# A nanobody against a HicB-like antitoxin

An arginine projects from a helix of the target, offering hydrogen bonds beside a patch of isoleucines and glutamates. The target is a HicB-like antitoxin domain-containing protein from Sulfurospirillum, and the binder is a nanobody.

Target sequence: MSWIESFTIAIIEENYTHIGDLIESVPQFETVDEAITACALIQEALIIIQREKESTFEAMQKLKKTRQFIDTSTESYIQEYRG

Starting nanobody: EVQLVESGGRLVRTGGSLRLSCAASGRTFDIRIMGWFRQAPGKEREVVAAILIRGGRTWHADFVKGRFTISRDNAKNTVYLQMNSLKPEDTAVYYCAAGVAPPGGPASSYWGQGTQVTVSS

Computed backbone of the complex, before any changes:
């Protein structure tokens, strides 16, 4: 199975581990057309990975805000009780 | 969300030709890549061809080079697989798939339900 075939499958299946492994072992391509195709696939993989990171970052920010709300509410309750 | 509907699969004789269609609907603006896969009875699913939506660059698996061609109709959000010089080995269910990456993510993949291609001797 060629590198381009493996990478195409990994992109469509969104197999980020396999994308990462394949990017570490990019072969010497036999033709310019193959090299251009590989570059285009890599550019698409970067976009897909960036969108996944954006989604994760947004989820992390929501969790941080929820924790802060809970922490603030708990601190106010404790201050009232102790204080 | 993206929906993919394949059509065009049927019985054809060896040496014949067939064109498969995959119509995409829903949030199609965020589709980055589309491809054709196939799965024959008792075999694992394998990639046949792919097209990058931006730029339109295509790739074809070695076992179909010179016989199959992926193409796209930009106006209809439809991808085609032109299949020529068909062989009994090409008998399989053919699936359309799309890689989608909306702003803010997450990236998602979508698959059609498949269309049966049968090539008789």
């Amino acid at each position: 199975m060629s590198w381009i075939e493996s990478f195409t499958i990994a992109i469509i299946e969104e197999n980020y581990t396999h994308i990462g492994d394949l990017i570490e072992s990019v072969p010497q391509f036999e033709t310019v057309d193959e090299a251009i195709t590989a570059c285009a696939l890599i550019q698409e993989a970067l976009i897909i990975i960036q969108r996944e990171k954006e989604s994760t970052f947004e989820a992390m920010q929501k969790l941080k805000k929820t924790r802060q709300f809970i922490d603030t509410s708990t601190e106010s309750y404790i201050q009232e009780y102790r204080g | 969300e993206v929906q993919l509907v394949e059509s065009g699969g049927r019985l054809v004789r060896t040496g014949g030709s067939l064109r498969l269609s995959c119509a995409a609907s829903g949030r199609t603006f965020d589709i980055r890549i589309m491809g054709w896969f196939r799965q024959a009875p008792g075999k694992e699913r394998e990639v046949v061809a792919a097209i990058l939506i931006r730029g339109g660059r295509t790739w074809h698996a070695d076992f179909v080079k010179g016989r199959f061609t992926i193409s796209r109709d930009n106006a209809k959000n439809t991808v085609y697989l032109q299949m020529n010089s068909l062989k009994p080995e090409d008998t399989a269910v053919y699936y359309c798939a799309a890689g989608v990456a909306p702003p803010g993510g997450p990236a998602s993949s979508y698959w059609g339900q498949g269309t049966q291609v049968t090539v008789s001797s």

All structures and binding effects here are computed, and none has been tested at the bench. Numbering is sequential along each chain, with no antibody scheme. Residues belong to the nanobody unless marked as the target's.

Each candidate is made from, and compared with, the working design: the best so far, initially the starting nanobody.

## CDR2 and the tip of CDR3

Does mutating arginine 57 to phenylalanine, proline 102 to tyrosine and proline 103 to leucine strengthen predicted binding? No, it gets far weaker in the model. Arg57 forms a salt bridge with target Asp33, and both prolines meet target Arg51. The candidate has no reliable modelled pose, and no single mutation can be blamed.

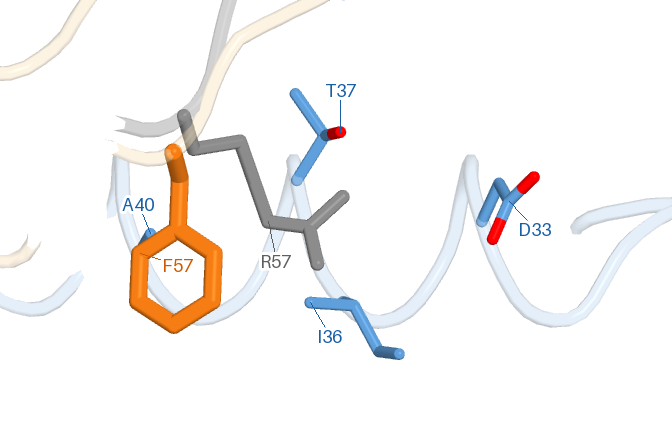
Arginine 57 to phenylalanine near target Asp33 and Thr37, with the old side chain gray, the new orange and the target blue. Each close-up shows one of several predicted models, with close polar atoms joined by dashes; some don't hold up in repeat predictions, and the text doesn't count them.

Is a candidate with valine 100 to asparagine, proline 102 to alanine and glycine 104 to serine worth synthesizing? No, it is predicted to bind worse. Pro102 and Gly104 hydrogen-bond through their backbones to target Arg51, Glu54 and Ser55. The new contacts are uncertain, but the loop may change shape.

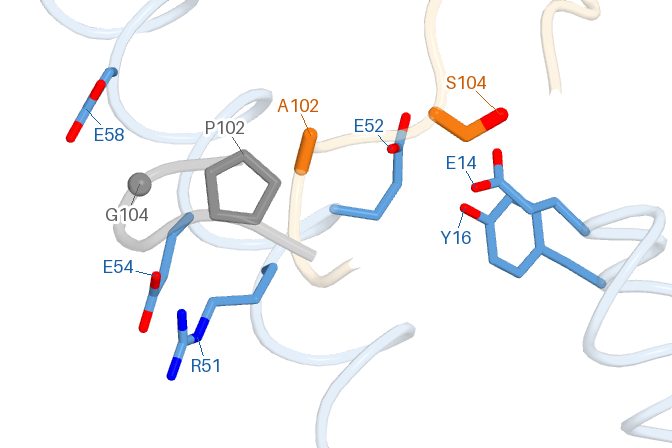
Glycine 104 to serine and proline 102 to alanine, overlaid on the earlier pose near target Arg51 and Glu54.

Which is predicted to bind more tightly, the alanine 101 to isoleucine candidate or the working design? The working design is. Ala101 rests against target Ile48 and Arg51. A branched side chain may fit poorly in this version of the loop, though no dependable pose confirms that.

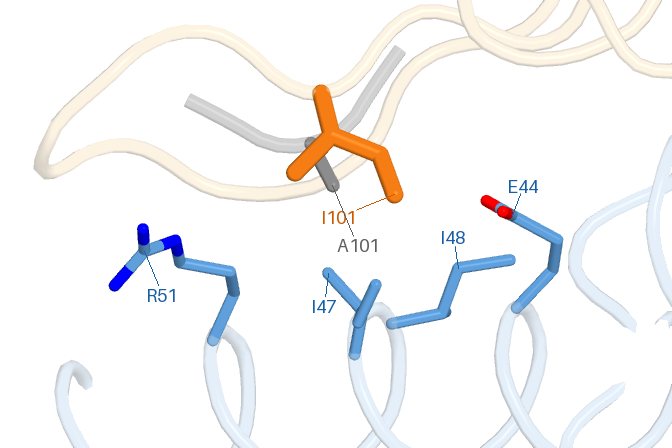
Alanine 101 to isoleucine near target Ile47, Ile48 and Arg51.

## CDR1, CDR2 and the base of CDR3

Does mutating arginine 32 to tyrosine, arginine 54 to threonine and arginine 57 to histidine damage the interface? Yes, predicted binding suffers greatly. Arg32 and Arg57 pair with target Glu44 and Asp33, respectively. Removing both salt bridges may contribute, but the new arrangement is unresolved.

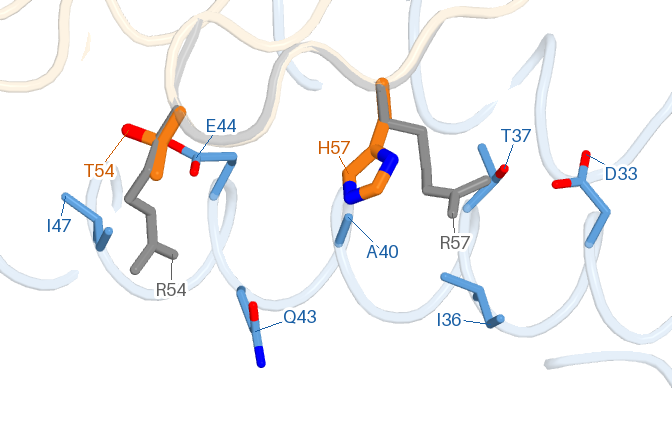
Arginine 57 to histidine and arginine 54 to threonine, overlaid on the earlier pose near target Asp33 and Glu44.

Is leucine 52 to arginine expected to strengthen binding? No, modelled binding gets much weaker, with no clear pose. Leu52 lies against target Ala40 and Glu44. Despite the nearby acid, this spot appears to suit a compact hydrophobic side chain better than a long, charged one.

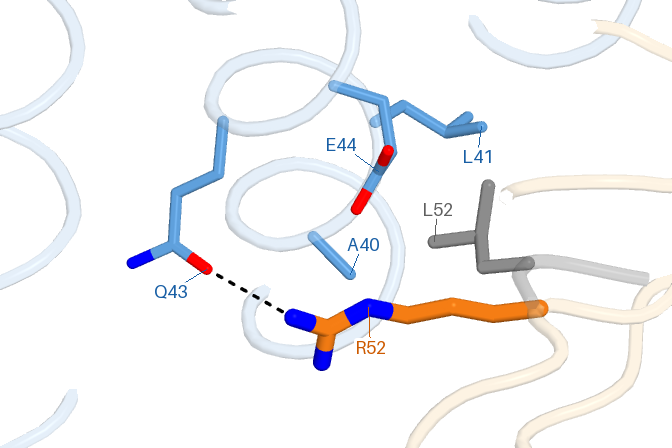
Leucine 52 to arginine near target Ala40, Leu41 and Glu44.

Is it worth making arginine 57 to isoleucine, alanine 107 to valine and serine 108 to proline together? No, the candidate is expected to bind far worse. The backbones of Ala107 and Ser108 bond to target Glu52 and Glu14. Proline lacks an amide hydrogen and isoleucine cannot keep Arg57's salt bridge, but without a settled pose the cause stays open.

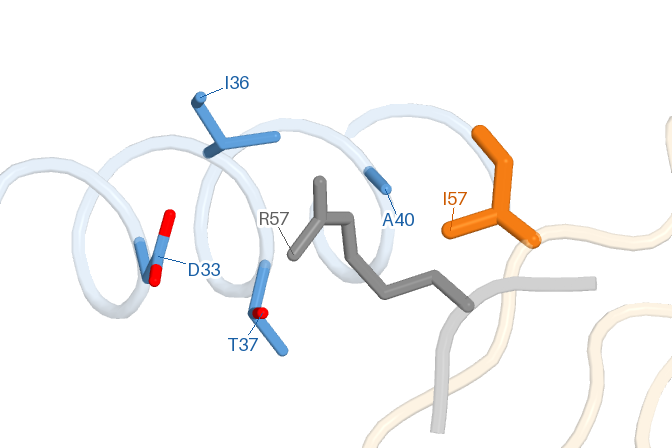
Arginine 57 to isoleucine near target Asp33, Ile36 and Thr37.

Which is expected to bind more tightly, the working design or a candidate with methionine 34 to valine, glycine 99 to leucine and alanine 101 to isoleucine? The candidate is, and it becomes the working design. Leu99 reaches target Ile48, where glycine had no steady contact. Ile101 sits against target Ile47 and Arg51, while position 34 stays off the interface.

The added hydrophobic contact plausibly outweighs lost hydrogen bonds to target Glu14 and Glu54. Since Ile101 alone is unfavorable, its effect seems to depend on its companions.

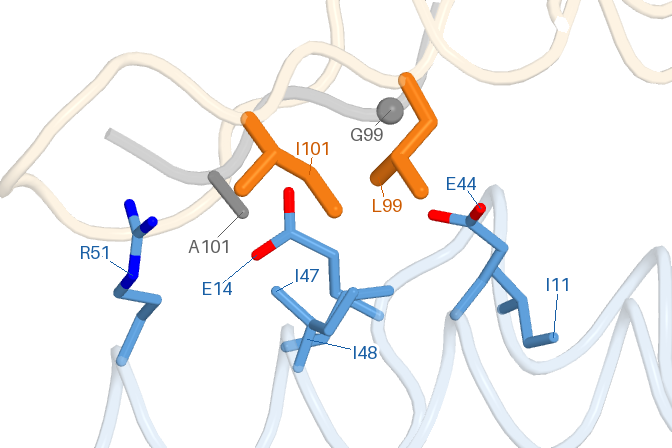
Alanine 101 to isoleucine and glycine 99 to leucine near target Ile47, Ile48 and Arg51.

Is the interface harmed by isoleucine 33 to proline, arginine 57 to leucine and glycine 104 to aspartate? Yes, computed binding suffers badly. Ile33 touches target Ile12, and Arg57 pairs with target Asp33. Both contacts may be lost, although the candidate cannot be placed reliably.

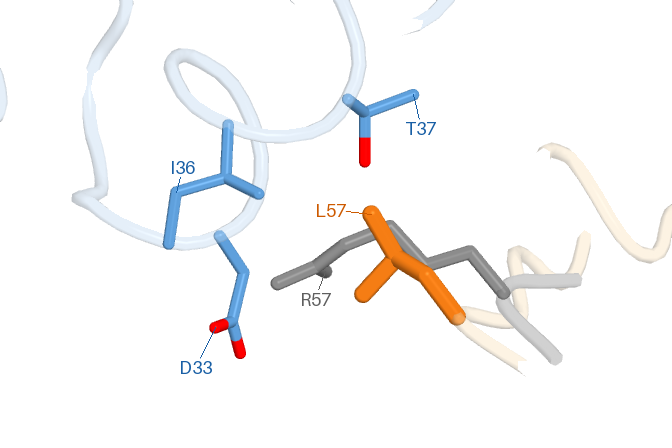
Arginine 57 to leucine near target Asp33, Ile36 and Thr37.

## The rim of the interface

Does mutating arginine 54 to proline, glycine 55 to aspartate and proline 103 to leucine tighten modelled binding? No, it is predicted to stay about the same, and the mutations are not kept. Positions 54 and 55 make no lasting contact before or after, and either residue at 103 only grazes target Arg51, which may explain the tolerance.

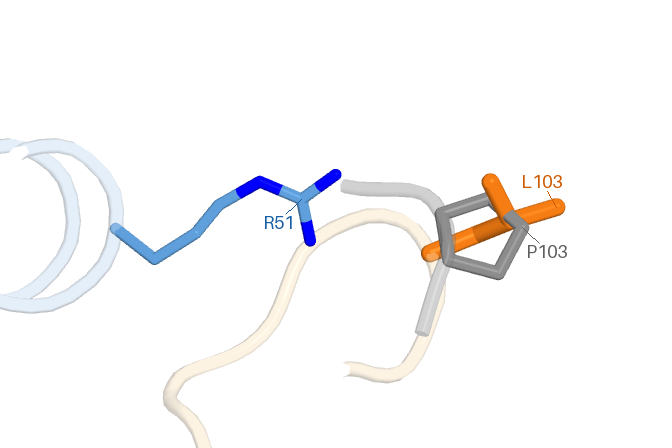
Proline 103 to leucine beside target Arg51.

Is a candidate with valine 100 to alanine, glycine 104 to serine and serine 108 to asparagine worth synthesizing? Yes, likely so: predicted binding improves, and all three mutations carry forward. Old and new residues alike make little or no contact. Framework Phe37 gains a contact with target Ile9, but the mutated positions offer no direct explanation.

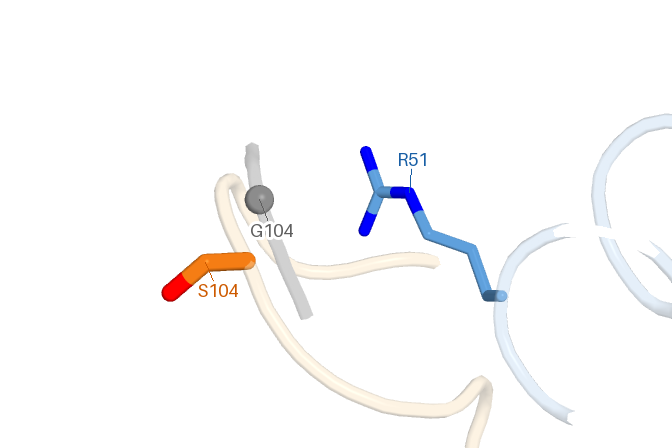
Glycine 104 to serine beside target Arg51.

Which is predicted to hold the target more tightly, the arginine 57 to glutamine candidate or the working design? The candidate, which becomes the working design. Gln57 still lies against target Thr37 but gives up the hydrogen bond to it, the contact with target Ile36 and the salt bridge to target Asp33. These losses do not explain the gain, though they suggest the salt bridge is dispensable.

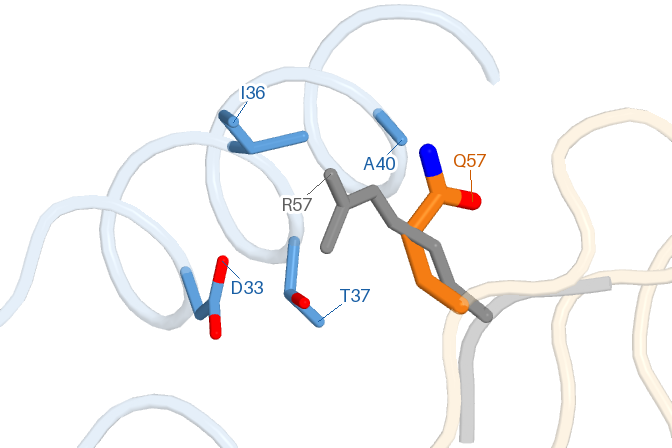
Arginine 57 to glutamine near target Asp33 and Thr37.

## The CDR2 strands and the flanks of CDR3

Does mutating leucine 52 to glutamine, tryptophan 59 to tyrosine and glycine 105 to aspartate damage the interface? Yes, predicted binding falls sharply. Leu52 covers target Ala40 and Leu41, Trp59 spans target Ile4, Glu5 and Thr8, and the Gly105 backbone bonds to target Arg51. No trustworthy pose emerges, but reduced hydrophobic cover is a plausible cost.

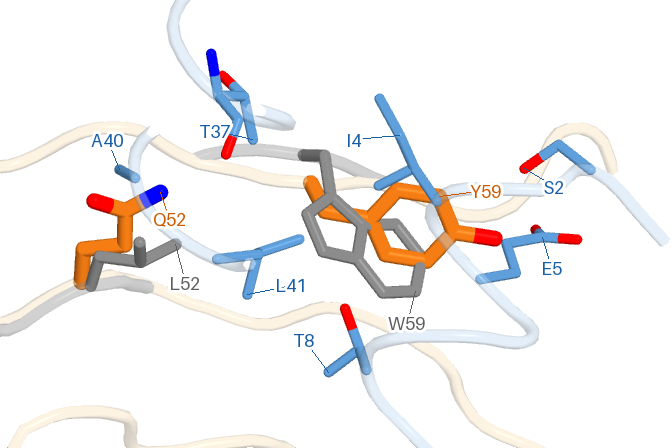
Tryptophan 59 to tyrosine and leucine 52 to glutamine, overlaid on the earlier pose near target Ile4, Thr8 and Leu41.

Is asparagine 108 to serine predicted to strengthen binding? No, modelled binding is about the same, so Asn108 stays. Asparagine only brushes target Glu14, whereas serine makes a backbone hydrogen bond to it. That bond apparently adds little, perhaps because water serves as well.

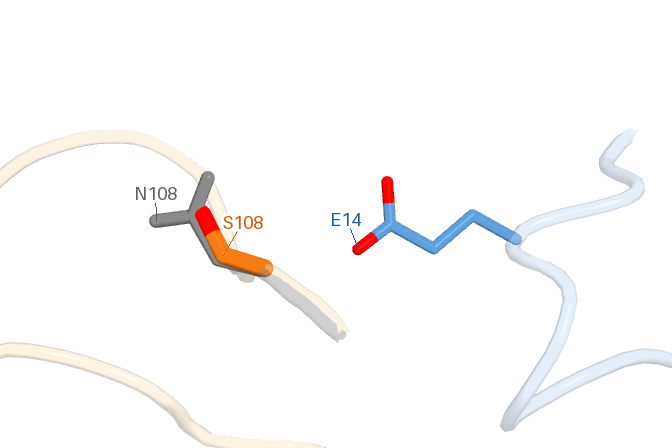
Asparagine 108 to serine beside target Glu14.

Is it worth making leucine 52 to histidine, leucine 99 to proline and proline 102 to serine together? No, expected binding is far worse, and the pose is uncertain. Leu99 lies across target Ile11 and Ile48, and Leu52 across target Ala40 and Leu41. Both patches may suffer, and moving a proline could reshape CDR3.

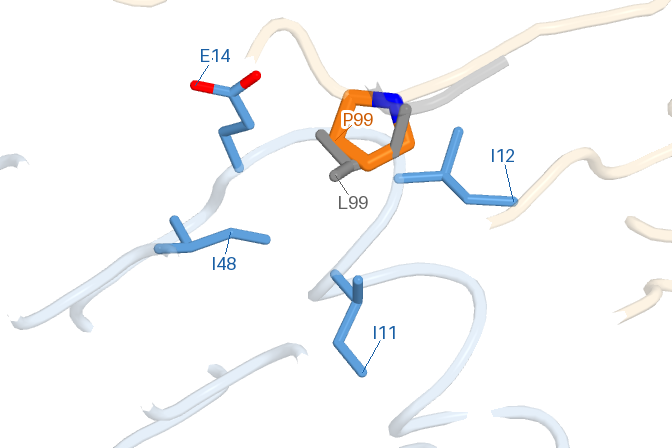
Leucine 99 to proline near target Ile11 and Ile48.

Which has the tighter computed binding, a candidate with glutamine 57 to lysine, isoleucine 101 to serine and serine 109 to leucine, or the working design? The working design, by a wide predicted margin. Ile101 meets target Ile47 and Ile48, while Ser109 hydrogen-bonds to target Glu14 and the backbone of target Ile12. The new contacts are unknown, but swapping polar and nonpolar character probably suits neither spot.

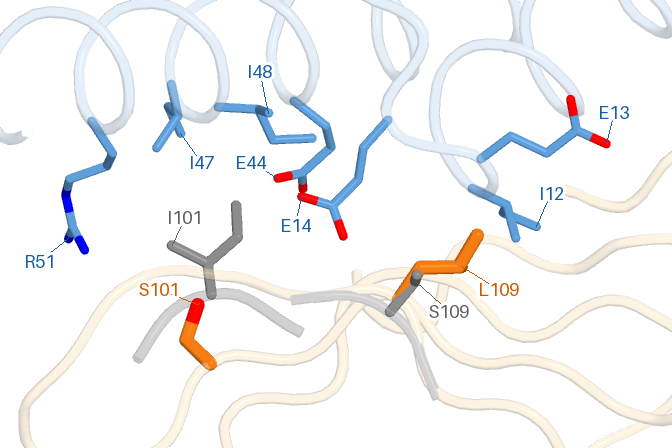
Serine 109 to leucine and isoleucine 101 to serine, overlaid on the earlier pose near target Glu14 and Ile48.

Is the interface harmed by leucine 52 to aspartate, proline 106 to leucine and serine 109 to threonine? Yes, computed binding suffers greatly, leaving no convincing pose. Aspartate may bring charge against target Ala40 and Leu41, and Pro106 is no longer there to rest on target Ser55. Threonine keeps a hydroxyl, but its own effect cannot be separated.

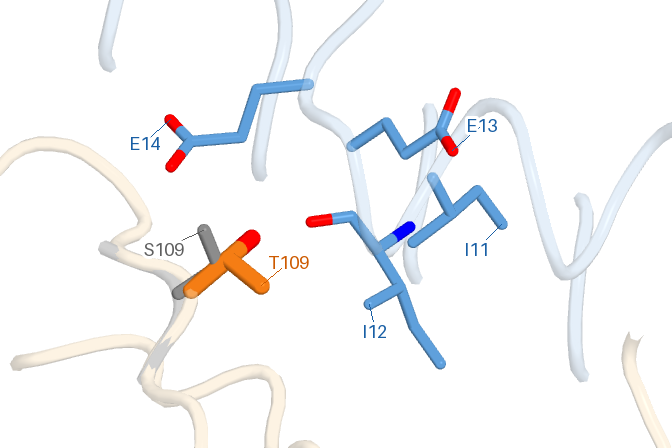
Serine 109 to threonine, overlaid on the earlier pose near target Ile12 and Glu14.

Does mutating leucine 52 to aspartate, tryptophan 59 to lysine and asparagine 108 to serine strengthen computed binding? No, it is predicted to get far weaker. Ser108 alone is neutral, which points to the charges replacing hydrophobic contacts with target Leu41 and Ile4. Where those charges would sit is unresolved.

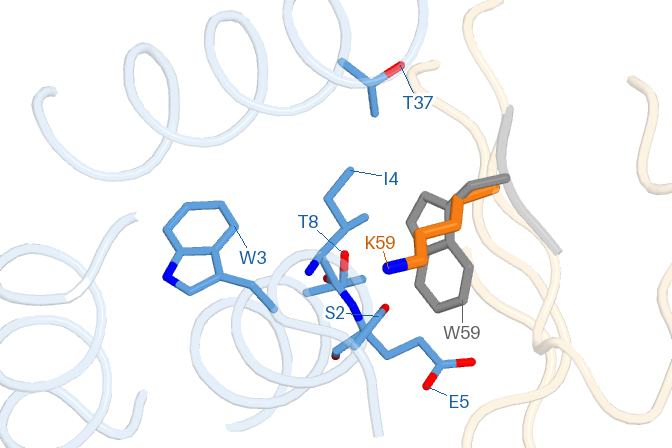
Tryptophan 59 to lysine, overlaid on the earlier pose near target Ile4, Glu5 and Thr8.

Is the alanine 107 to aspartate candidate worth synthesizing? No, it is predicted to bind far worse. Asp107 keeps alanine's contact with target Ile48 and adds a salt bridge to target Arg51, but it also sits close to target Glu14. Elsewhere, Gln57 loses target Thr37 and Trp59 loses target Thr8. Repulsion between the acids, along with those losses, probably outweighs the new bridge.

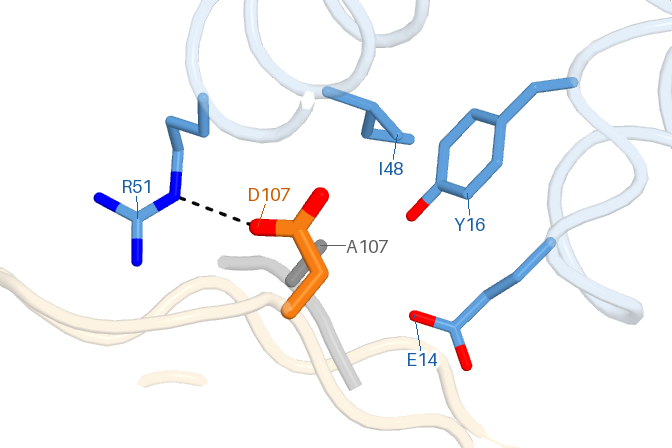
Alanine 107 to aspartate near target Glu14, Ile48 and Arg51.

## The whole interface

The best design overall is the arginine 57 to glutamine candidate, which also carries Val34, Leu99, Ala100, Ile101, Ser104 and Asn108. It is predicted to bind far better than the start, with a confidently modelled interface.

Final nanobody: EVQLVESGGRLVRTGGSLRLSCAASGRTFDIRIVGWFRQAPGKEREVVAAILIRGGQTWHADFVKGRFTISRDNAKNTVYLQMNSLKPEDTAVYYCAALAIPPSGPANSYWGQGTQVTVSS

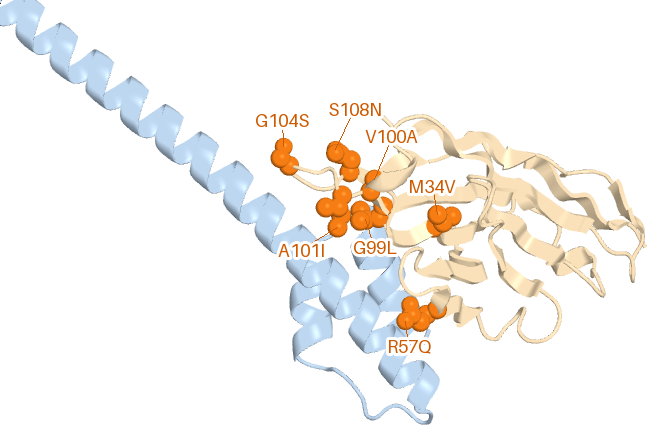
The final complex, with the target pale blue, the nanobody pale orange and side chains that differ from the start as orange spheres.

The predictions favor hydrophobic cover for the target's helices: Leu99 and Ile101 together around target Ile48, Leu52 on target Ala40 and Leu41, Trp59 over target Ile4 and Thr8, and Ile33, Phe37 and Trp111 around target Ile12. The favored design also keeps Arg32 paired with target Glu44, Ser109 bonded to target Glu14, and the CDR3 backbone bonded to target Arg51. At position 57, neutral glutamine is preferred to arginine.

The predictions disfavor arginine at 52 and aspartate at 107, and every combination with a polar replacement for Leu52 also fares poorly. A charge is best avoided where it displaces a hydrophobic contact or approaches a like charge, even with a salt bridge within reach.